# Designing an antibody Fv against a Hyphomicrobiales cold-shock protein

Target sequence: MCKGTVKHYDGRKGVGIVIPDNGGKDLIIDIKALDRAGLGSPAIGQTLEFDVETDRHGREFAVSLRLT

Starting Fv, numbered sequentially along each chain: VH: EVQLVESGPALVKPTQTLTLTCSFSGFSLSTSGLDVSWIRQPPGKALEWLALIDLDDGSNYITYSSSLKTRLTISKDTSKSQVVLTMTNMDPVDTATYYCAREDRRMTLFGGVFDLWGRGTLVTVSS VL: QPVLTQPPSASGTPGQRVTISCSGSSSLFKNAEVSWYQQVPGTAPKLLIYGNSDRASGVPDRFSGSKSATSASLAISGLQSEDEADYYCAALANLDSNEVVFGGGTKLTVL

In silico complex, binder last:
């Protein structure tokens, strides 16, 4: 269970970046995760709780998104 | 057949404005997520990205190279299947082959990938 | 503006495996999507690899791509004479940008 802050979100691409509170690497947030959580486009500076998943390329995603 | 074709002057004098047209054909604009970029290549040198415009209906999303943005204007007329680039105050260092290229944003998460290129048009800037 | 650094040249003999590197800072490559283009002299660039390791349509599987935290690599196995070309890597300057940065290019010679 991780928390973080939205750094950027591009609604045209359906992707963005979340900065984790624990000081780890920036995470990718995408429209699939937002839709599964029933959330709209996040605002810059919005805080979220999430789990971290890694894809086959080693990129890390914020998933199972929850409002804090 | 799917293609992009660049057109414009082969020779431009210093200080003049360059106007280039990218004519595209053979792909449907009913599928959203297509962009066109302009990219140039000075003779014997690397590729340099210049500008992007989306091809989505009812949209006009534009991005310019940060170093050249004061000199560039990009526009489109999707009814004519054209994208137009203007570049002001041309200088001999702007001599290059100019390409238009298509991006399909669905290919990657963040974009920036050009799956279709025009043949290019050489523009020489000389007195 | 971030810089993608490639060796200016590479060479190999037919049938060999050659790799071409593309280096950038860890902030550029952290979550980057690297693409690779082949340019035969006198022609337009052609997409080979996108998304770090996915081959474009019609590209033979002897071309492959990989990426680490600070570098990307294009590998060509079973080198053929028609592979002699310039090769460019590319990535977005920042993930919140549409600005694309190209590497300086690598001239591959098949001996």
């Amino acid at each position: 269970m991780c928390k973080g802050t939205v750094k950027h979100y591009d609604g045209r691409k359906g992707v963005g970046i979340v900065i984790p509170d624990n000081g780890g690497k920036d995470l990718i947030i995408d429209i699939k995760a937002l839709d599964r959580a029933g959330l709209g486009s996040p605002a810059i500076g919005q805080t979220l709780e999430f789990d971290v998943e890694t894809d086959r390329h080693g990129r890390e995603f914020a998933v199972s998104l929850r409002l804090t | 057949e799917v293609q992009l074709v660049e057109s414009g002057p082969a020779l431009v004098k210093p200080t003049q404005t360059l106007t280039l047209t990218c004519s595209f054909s053979g792909f449907s604009l009913s599928t959203s997520g297509l962009d066109v970029s302009w990219i140039r290549q000075p003779p014997g040198k690397a590729l340099e990205w210049l500008a992007l415009i989306d091809l989505d209906d009812g949209s006009n999303y534009i991005t310019y190279s940060s170093s050249l943005k004061t000199r560039l204007t990009i526009s489109k007329d999707t009814s004519k299947s054209q994208v137009v680039l203007t570049m002001t105050n041309m200088d001999p260092v702007d001599t290059a082959t100019y390409y238009c290229a298509r991006e399909d944003r669905r290919m990657t998460l963040f974009g920036g990938v050009f799956d279709l290129w025009g043949r290019g048009t050489l523009v020489t800037v000389s007195s | 503006q971030p810089v993608l650094t490639q060796p200016p040249s590479a060479s190999g003999t037919p049938g060999q495996r050659v790799t071409i590197s593309c280096s950038g800072s860890s902030s550029l490559f952290k979550n980057a999507e690297v693409s690779w283009y082949q340019q035969v002299p006198g022609t337009a660039p052609k997409l080979l690899i996108y998304g770090n390791s996915d081959r474009a349509s019609g590209v033979p599987d002897r071309f492959s791509g990989s990426k680490s935290a600070t570098s990307a690599s294009l590998a060509i196995s079973g080198l053929q004479s028609e592979d002699e070309a310039d090769y460019y890597c590319a990535a977005l300057a920042n993930l919140d940008s549409n600005e694309v940065v190209f590497g300086g290019g690598t001239k591959l010679t098949v001996l």

All structures and binding changes here are computed predictions, not measurements.

## Round 1

Is heavy-chain F110Y + light-chain D96Y predicted to bind worse than the starting design, our first running best?

Yes, worse. In CDR-H3, Y110 keeps the backbone hydrogen bond to target K13 and contact with V15 and I28, but loses I17. In CDR-L3, Y96 reaches I17 as well as H8. Other contacts shift, with heavy-chain L109 leaving target F61. A hydroxyl may suit this hydrophobic patch poorly, though neither substitution is isolated.

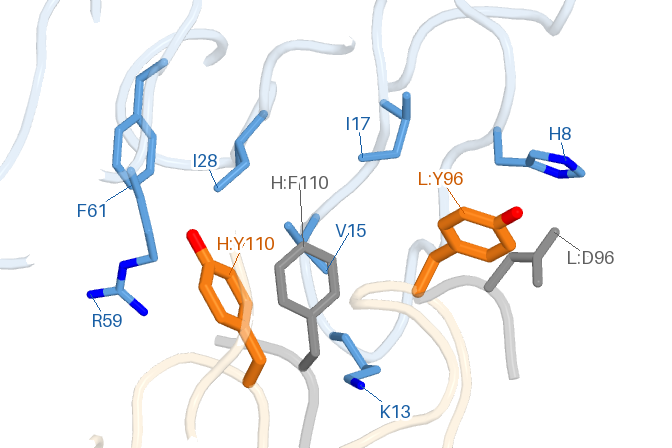
Heavy-chain F110Y + light-chain D96Y near target H8, V15, I17 and I28, with old side chains gray, new ones orange and target residues blue. Throughout, dashed lines are the polar contacts of just the one model drawn; the text goes by what most predictions agree on, which may be fewer bonds.

## Round 2

Is complex formation predicted to be favoured or disfavoured by heavy-chain Y61R + R105K?

Strongly disfavoured. Y61 in CDR-H2 and R105 in CDR-H3 both lie against target R12, and the variant cannot be placed reliably. Another positive charge beside that arginine is a plausible cause.

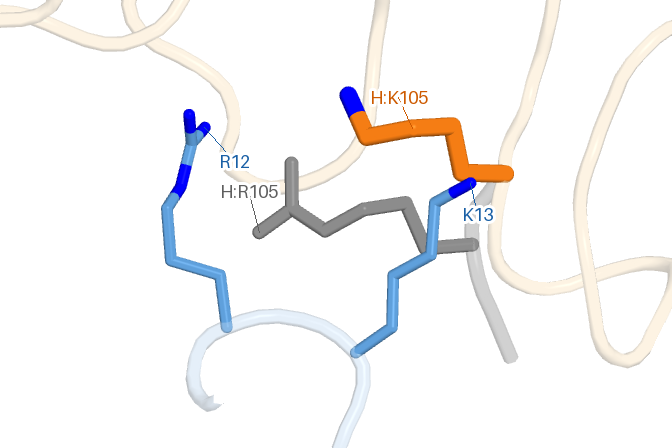
Heavy-chain R105K with target R12 and K13.

## Round 3

Would heavy-chain Y61E + light-chain L95I hurt the binder's predicted grip?

Yes, it would weaken it. E61 still touches target R12 but forms no salt bridge, so the ring may be lost without compensation. In CDR-L3, I95 keeps the leucine's contact with target I17.

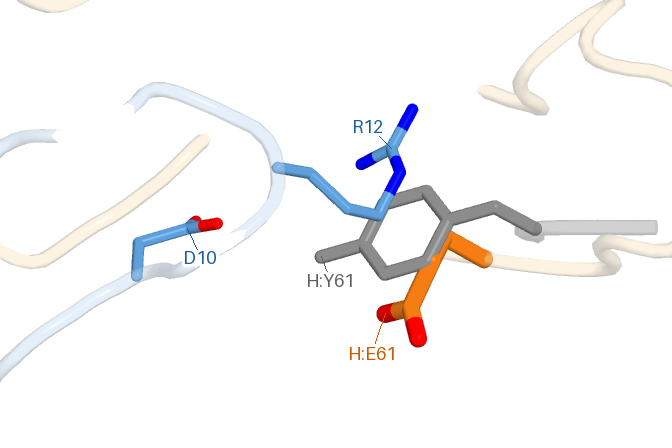
Heavy-chain Y61E with target D10 and R12.

## Round 4

How do light-chain E33L + L95Y affect the computed thermodynamic favourability of binding?

It falls steeply, and the pose becomes uncertain. Leucine cannot make the salt bridge from E33, in CDR-L1, to target R59, while tyrosine may crowd target I17.

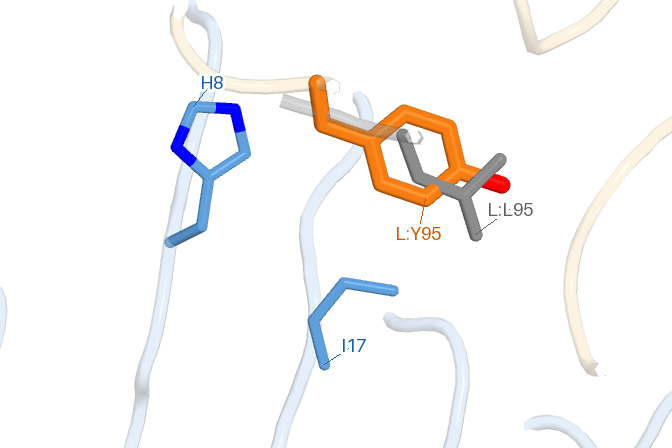
Light-chain L95Y with target H8 and I17.

## Round 5

Is tighter or looser binding predicted after heavy-chain L109I + light-chain N98W?

Much looser, with no dependable pose. Originally, L109 in CDR-H3 rests on target F61, and N98 in CDR-L3 hydrogen-bonds to target K13. Isoleucine's earlier branch or tryptophan's bulk could disturb these contacts.

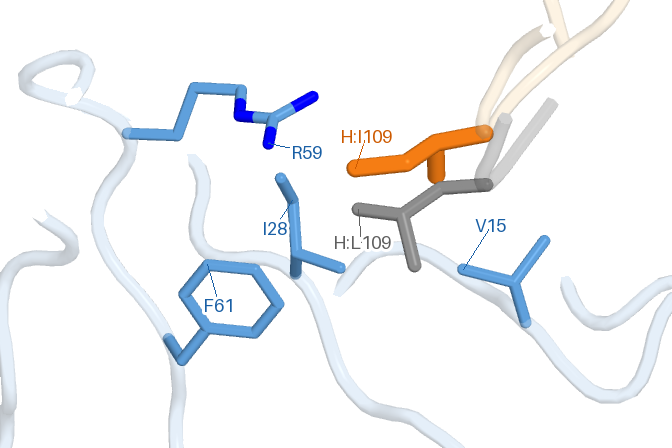
Heavy-chain L109I with target V15, I28 and F61.

## Round 6

Is heavy-chain R105W + L109S predicted to bind worse than the running best?

Yes, far worse, and its placement is unresolved. Tryptophan removes a like charge beside target R12 but adds bulk, and serine offers target F61 little hydrophobic surface. Either could be responsible.

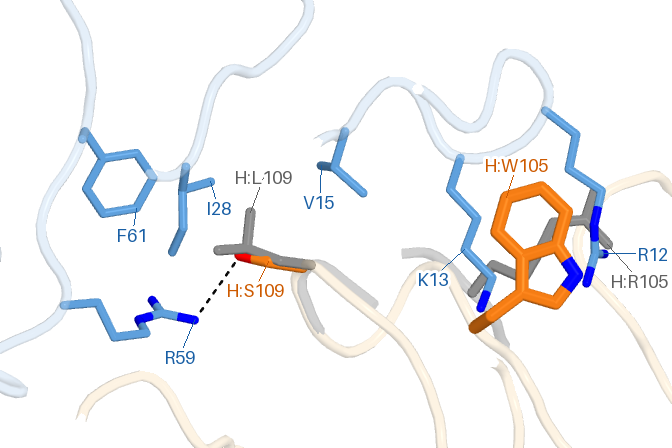
Heavy-chain R105W + L109S with target R12, V15 and F61.

## Round 7

Does the model favour or disfavour complex formation with heavy-chain Y61E + light-chain N98Y?

It disfavours it. Y98 trades the hydrogen bond to target K13 for bonds to D10 and R12, and lies against all three. E61 again only touches R12. Its recurrence from round 3 makes it a suspect, without clearing Y98.

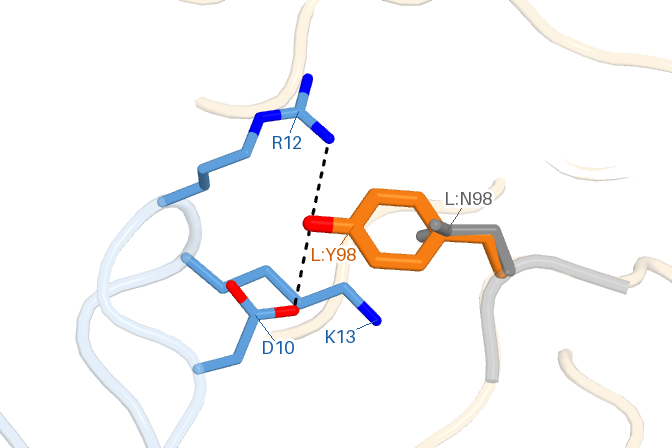
Light-chain N98Y with target D10, R12 and K13.

## Round 8

Would heavy-chain Y61D + light-chain S97D be expected to hurt the binder's grip?

Yes, severely, and no credible pose emerges. Aspartate removes the ring lying against target R12, while S97 in CDR-L3 only grazes target K13. Placing acids near basic residues is apparently not enough.

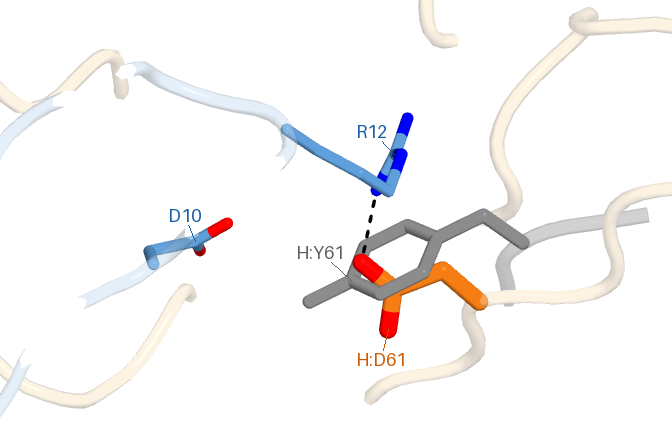
Heavy-chain Y61D with target D10 and R12.

## Round 9

What happens to the computed favourability of binding with light-chain S53D + S97T?

It goes up, and this variant becomes the running best. In CDR-L2, S53 merely brushes target H57, whereas D53 forms a salt bridge with target R56. T97 makes no lasting contact, so the new charge pair is the likelier explanation.

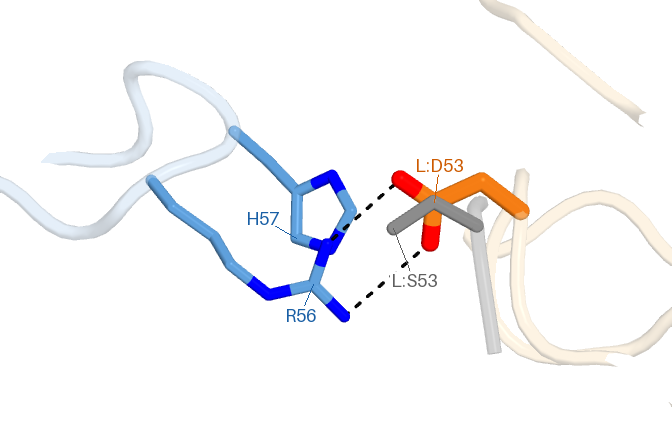
Light-chain S53D with target R56 and H57.

## Round 10

Tighter or looser predicted binding after light-chain L28N + N98D?

Tighter, and both substitutions carry forward. D98 replaces a hydrogen bond to target K13 with salt bridges to R12 and K13, which probably outweigh repulsion from nearby target D10. Position 28, in CDR-L1, has no persistent target contact before or after.

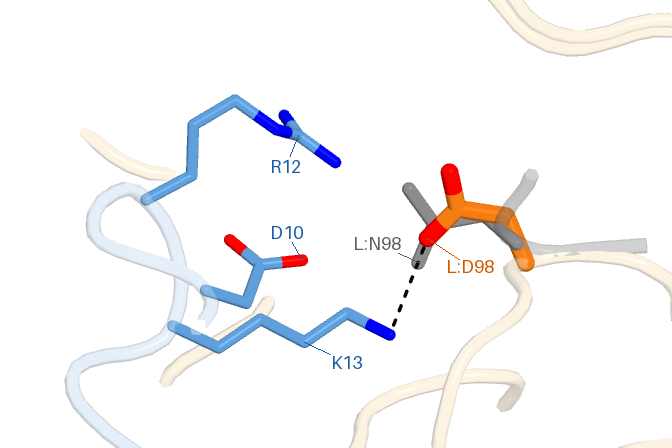
Light-chain N98D with target D10, R12 and K13.

## Round 11

Is light-chain K30R + A56P predicted to bind worse than the running best?

No, they are comparable, so the running best stays. In CDR-L1, R30 keeps the lysine's contact with target K25 and adds a hydrogen bond to the D26 backbone, without evident net benefit. Position 56, in CDR-L2, makes no steady contact as either residue.

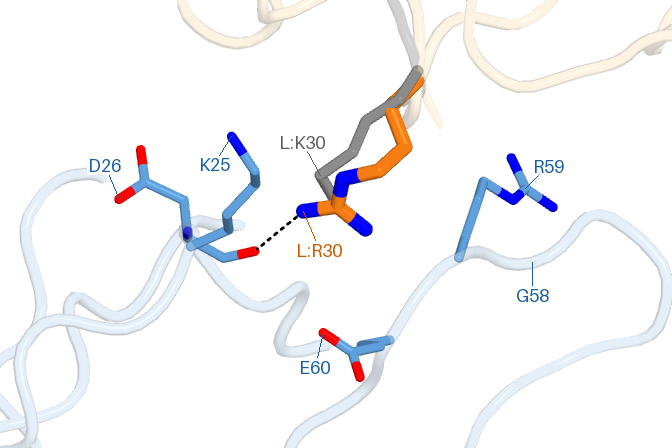
Light-chain K30R with target K25 and D26.

## Round 12

Is modelled complex formation favoured or disfavoured by light-chain K30R + T97I?

Disfavoured. R30 now leaves target K25 for G58 and E60, and I97 loses the threonine's faint contact with target K13. Since K30R is tolerated in round 11, T97I is the likelier culprit, though the contacts do not show why.

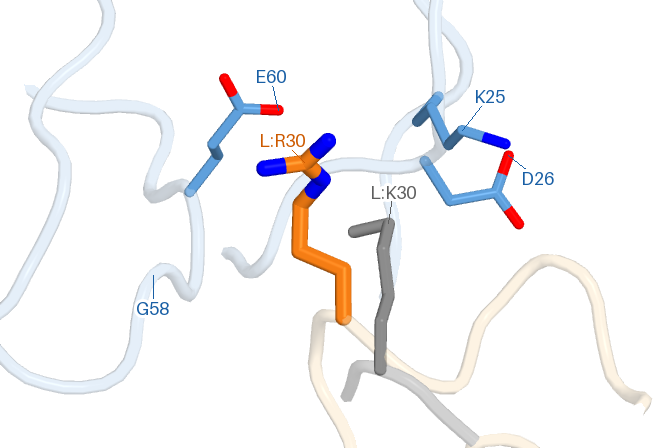
Light-chain K30R with target K25, G58 and E60.

## Round 13

Would heavy-chain F110L + light-chain N31I hurt the predicted grip?

Yes, it would weaken it. L110 retains the backbone bond to target K13 and contact with V15, but loses I17 and I28. In CDR-L1, I31 turns glancing contacts with target I28 and R59 into packing, while light-chain K30 leaves target K25. Leucine may be too small to replace the ring.

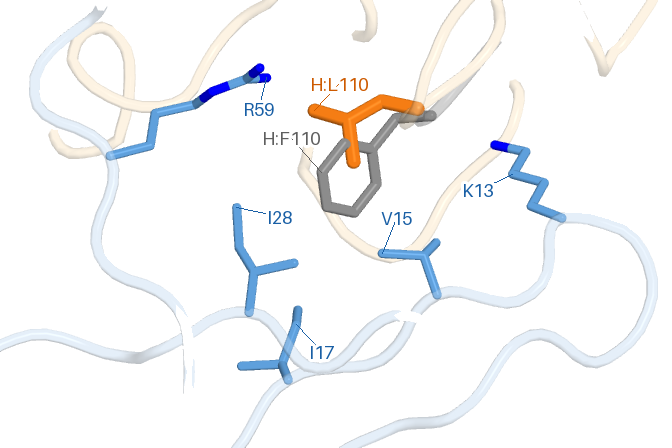
Heavy-chain F110L with target K13, V15, I17 and I28.

## Round 14

How is the computed favourability of binding affected by heavy-chain L109K + light-chain N52P?

It drops sharply. K109 keeps target F61 and gains V15 and a salt bridge with target D30. In CDR-L2, P52 still touches target H57 but cannot hydrogen-bond to it. Amid wider rearrangement, light-chain D54 loses its salt bridge to target R56. Charge on a hydrophobic patch, or a proline-distorted loop, could outweigh the gains.

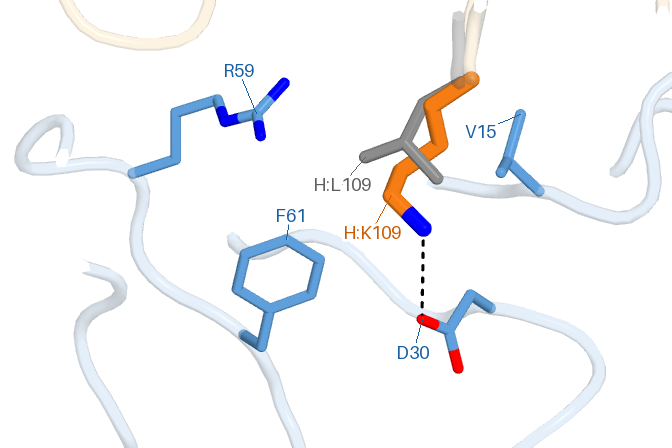
Heavy-chain L109K with target V15, D30 and F61.

## Round 15

Does the model predict tighter or looser binding after heavy-chain F110Y + light-chain T97N?

Far looser, with no trustworthy pose. As in round 1, tyrosine brings a hydroxyl to the site covering target V15, I17 and I28. T97 hardly meets target K13, so any harm from asparagine may come through loop shape.

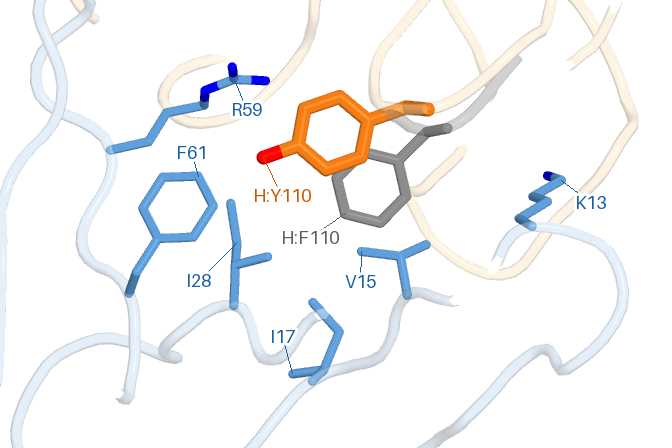
Heavy-chain F110Y, laid onto the earlier design's pose, with target V15, I17 and I28.

## Round 16

Is light-chain E33S + T97D predicted to bind worse than the running best?

Yes, far worse. Short, neutral S33 scarcely reaches target R59, losing the salt bridge, and D97 only skims target K13, as threonine does. The lost bridge fits round 4, but D97 also appears in round 8, so either may matter.

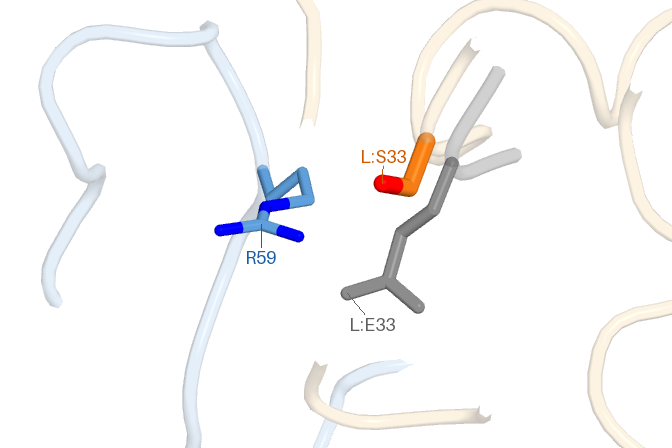
Light-chain E33S with target R59.

## Round 17

Is complex formation predicted to be favoured or disfavoured by heavy-chain Y61H + light-chain K30I?

Favoured, giving a new running best. H61 keeps a ring against target R12 and adds a hydrogen bond to it. I30 shifts from target K25 to G58, removing a positive charge near a basic surface, and light-chain N31 regains its hydrogen bond to the target D26 backbone. Either substitution could drive the gain.

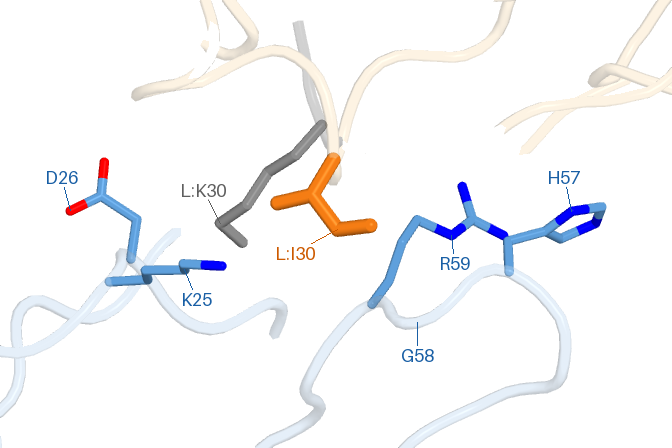
Light-chain K30I with target K25, D26 and G58.

## What this target wants

The best design overall combines heavy-chain Y61H with light-chain L28N + K30I + S53D + S97T + N98D. It has a confidently modelled interface and is predicted to bind far better than the start.

Final sequence: VH: EVQLVESGPALVKPTQTLTLTCSFSGFSLSTSGLDVSWIRQPPGKALEWLALIDLDDGSNHITYSSSLKTRLTISKDTSKSQVVLTMTNMDPVDTATYYCAREDRRMTLFGGVFDLWGRGTLVTVSS VL: QPVLTQPPSASGTPGQRVTISCSGSSSNFINAEVSWYQQVPGTAPKLLIYGNDDRASGVPDRFSGSKSATSASLAISGLQSEDEADYYCAALANLDTDEVVFGGGTKLTVL

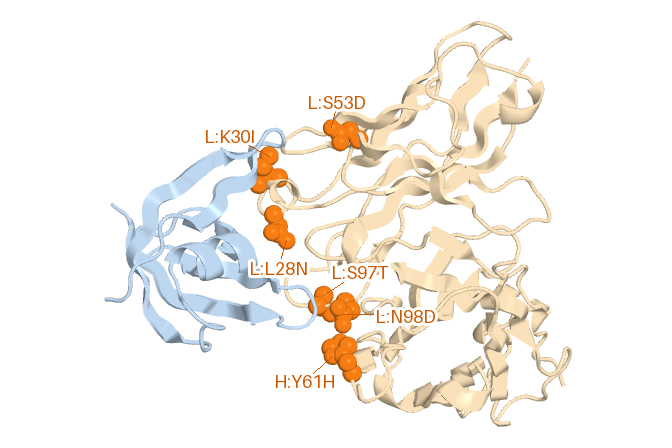
The final complex, with the target pale blue, the binder pale orange and side chains that differ from the start as orange spheres.

Since every substitution comes paired, individual preferences are inferences. The predictions favour well-placed acids facing the target's basic residues: heavy-chain D35 and D54 at R12, and light-chain D98 at R12 and K13, D53 at R56 and E33 at R59. They also favour a ring at heavy-chain 61, preferably histidine, against target R12.

Hydrophobic contacts complete the interface, with heavy-chain F110 on target V15 and I28, heavy-chain L109 on F61 and light-chain L95 on I17. Light-chain I30 meets target G58, while light-chain N31 and N52 hydrogen-bond to the target's D26 backbone and H57.

The predictions argue against charged residues at heavy-chain 61, the tested replacements of heavy-chain L109 and F110, removing light-chain E33, and going beyond serine or threonine at light-chain 97.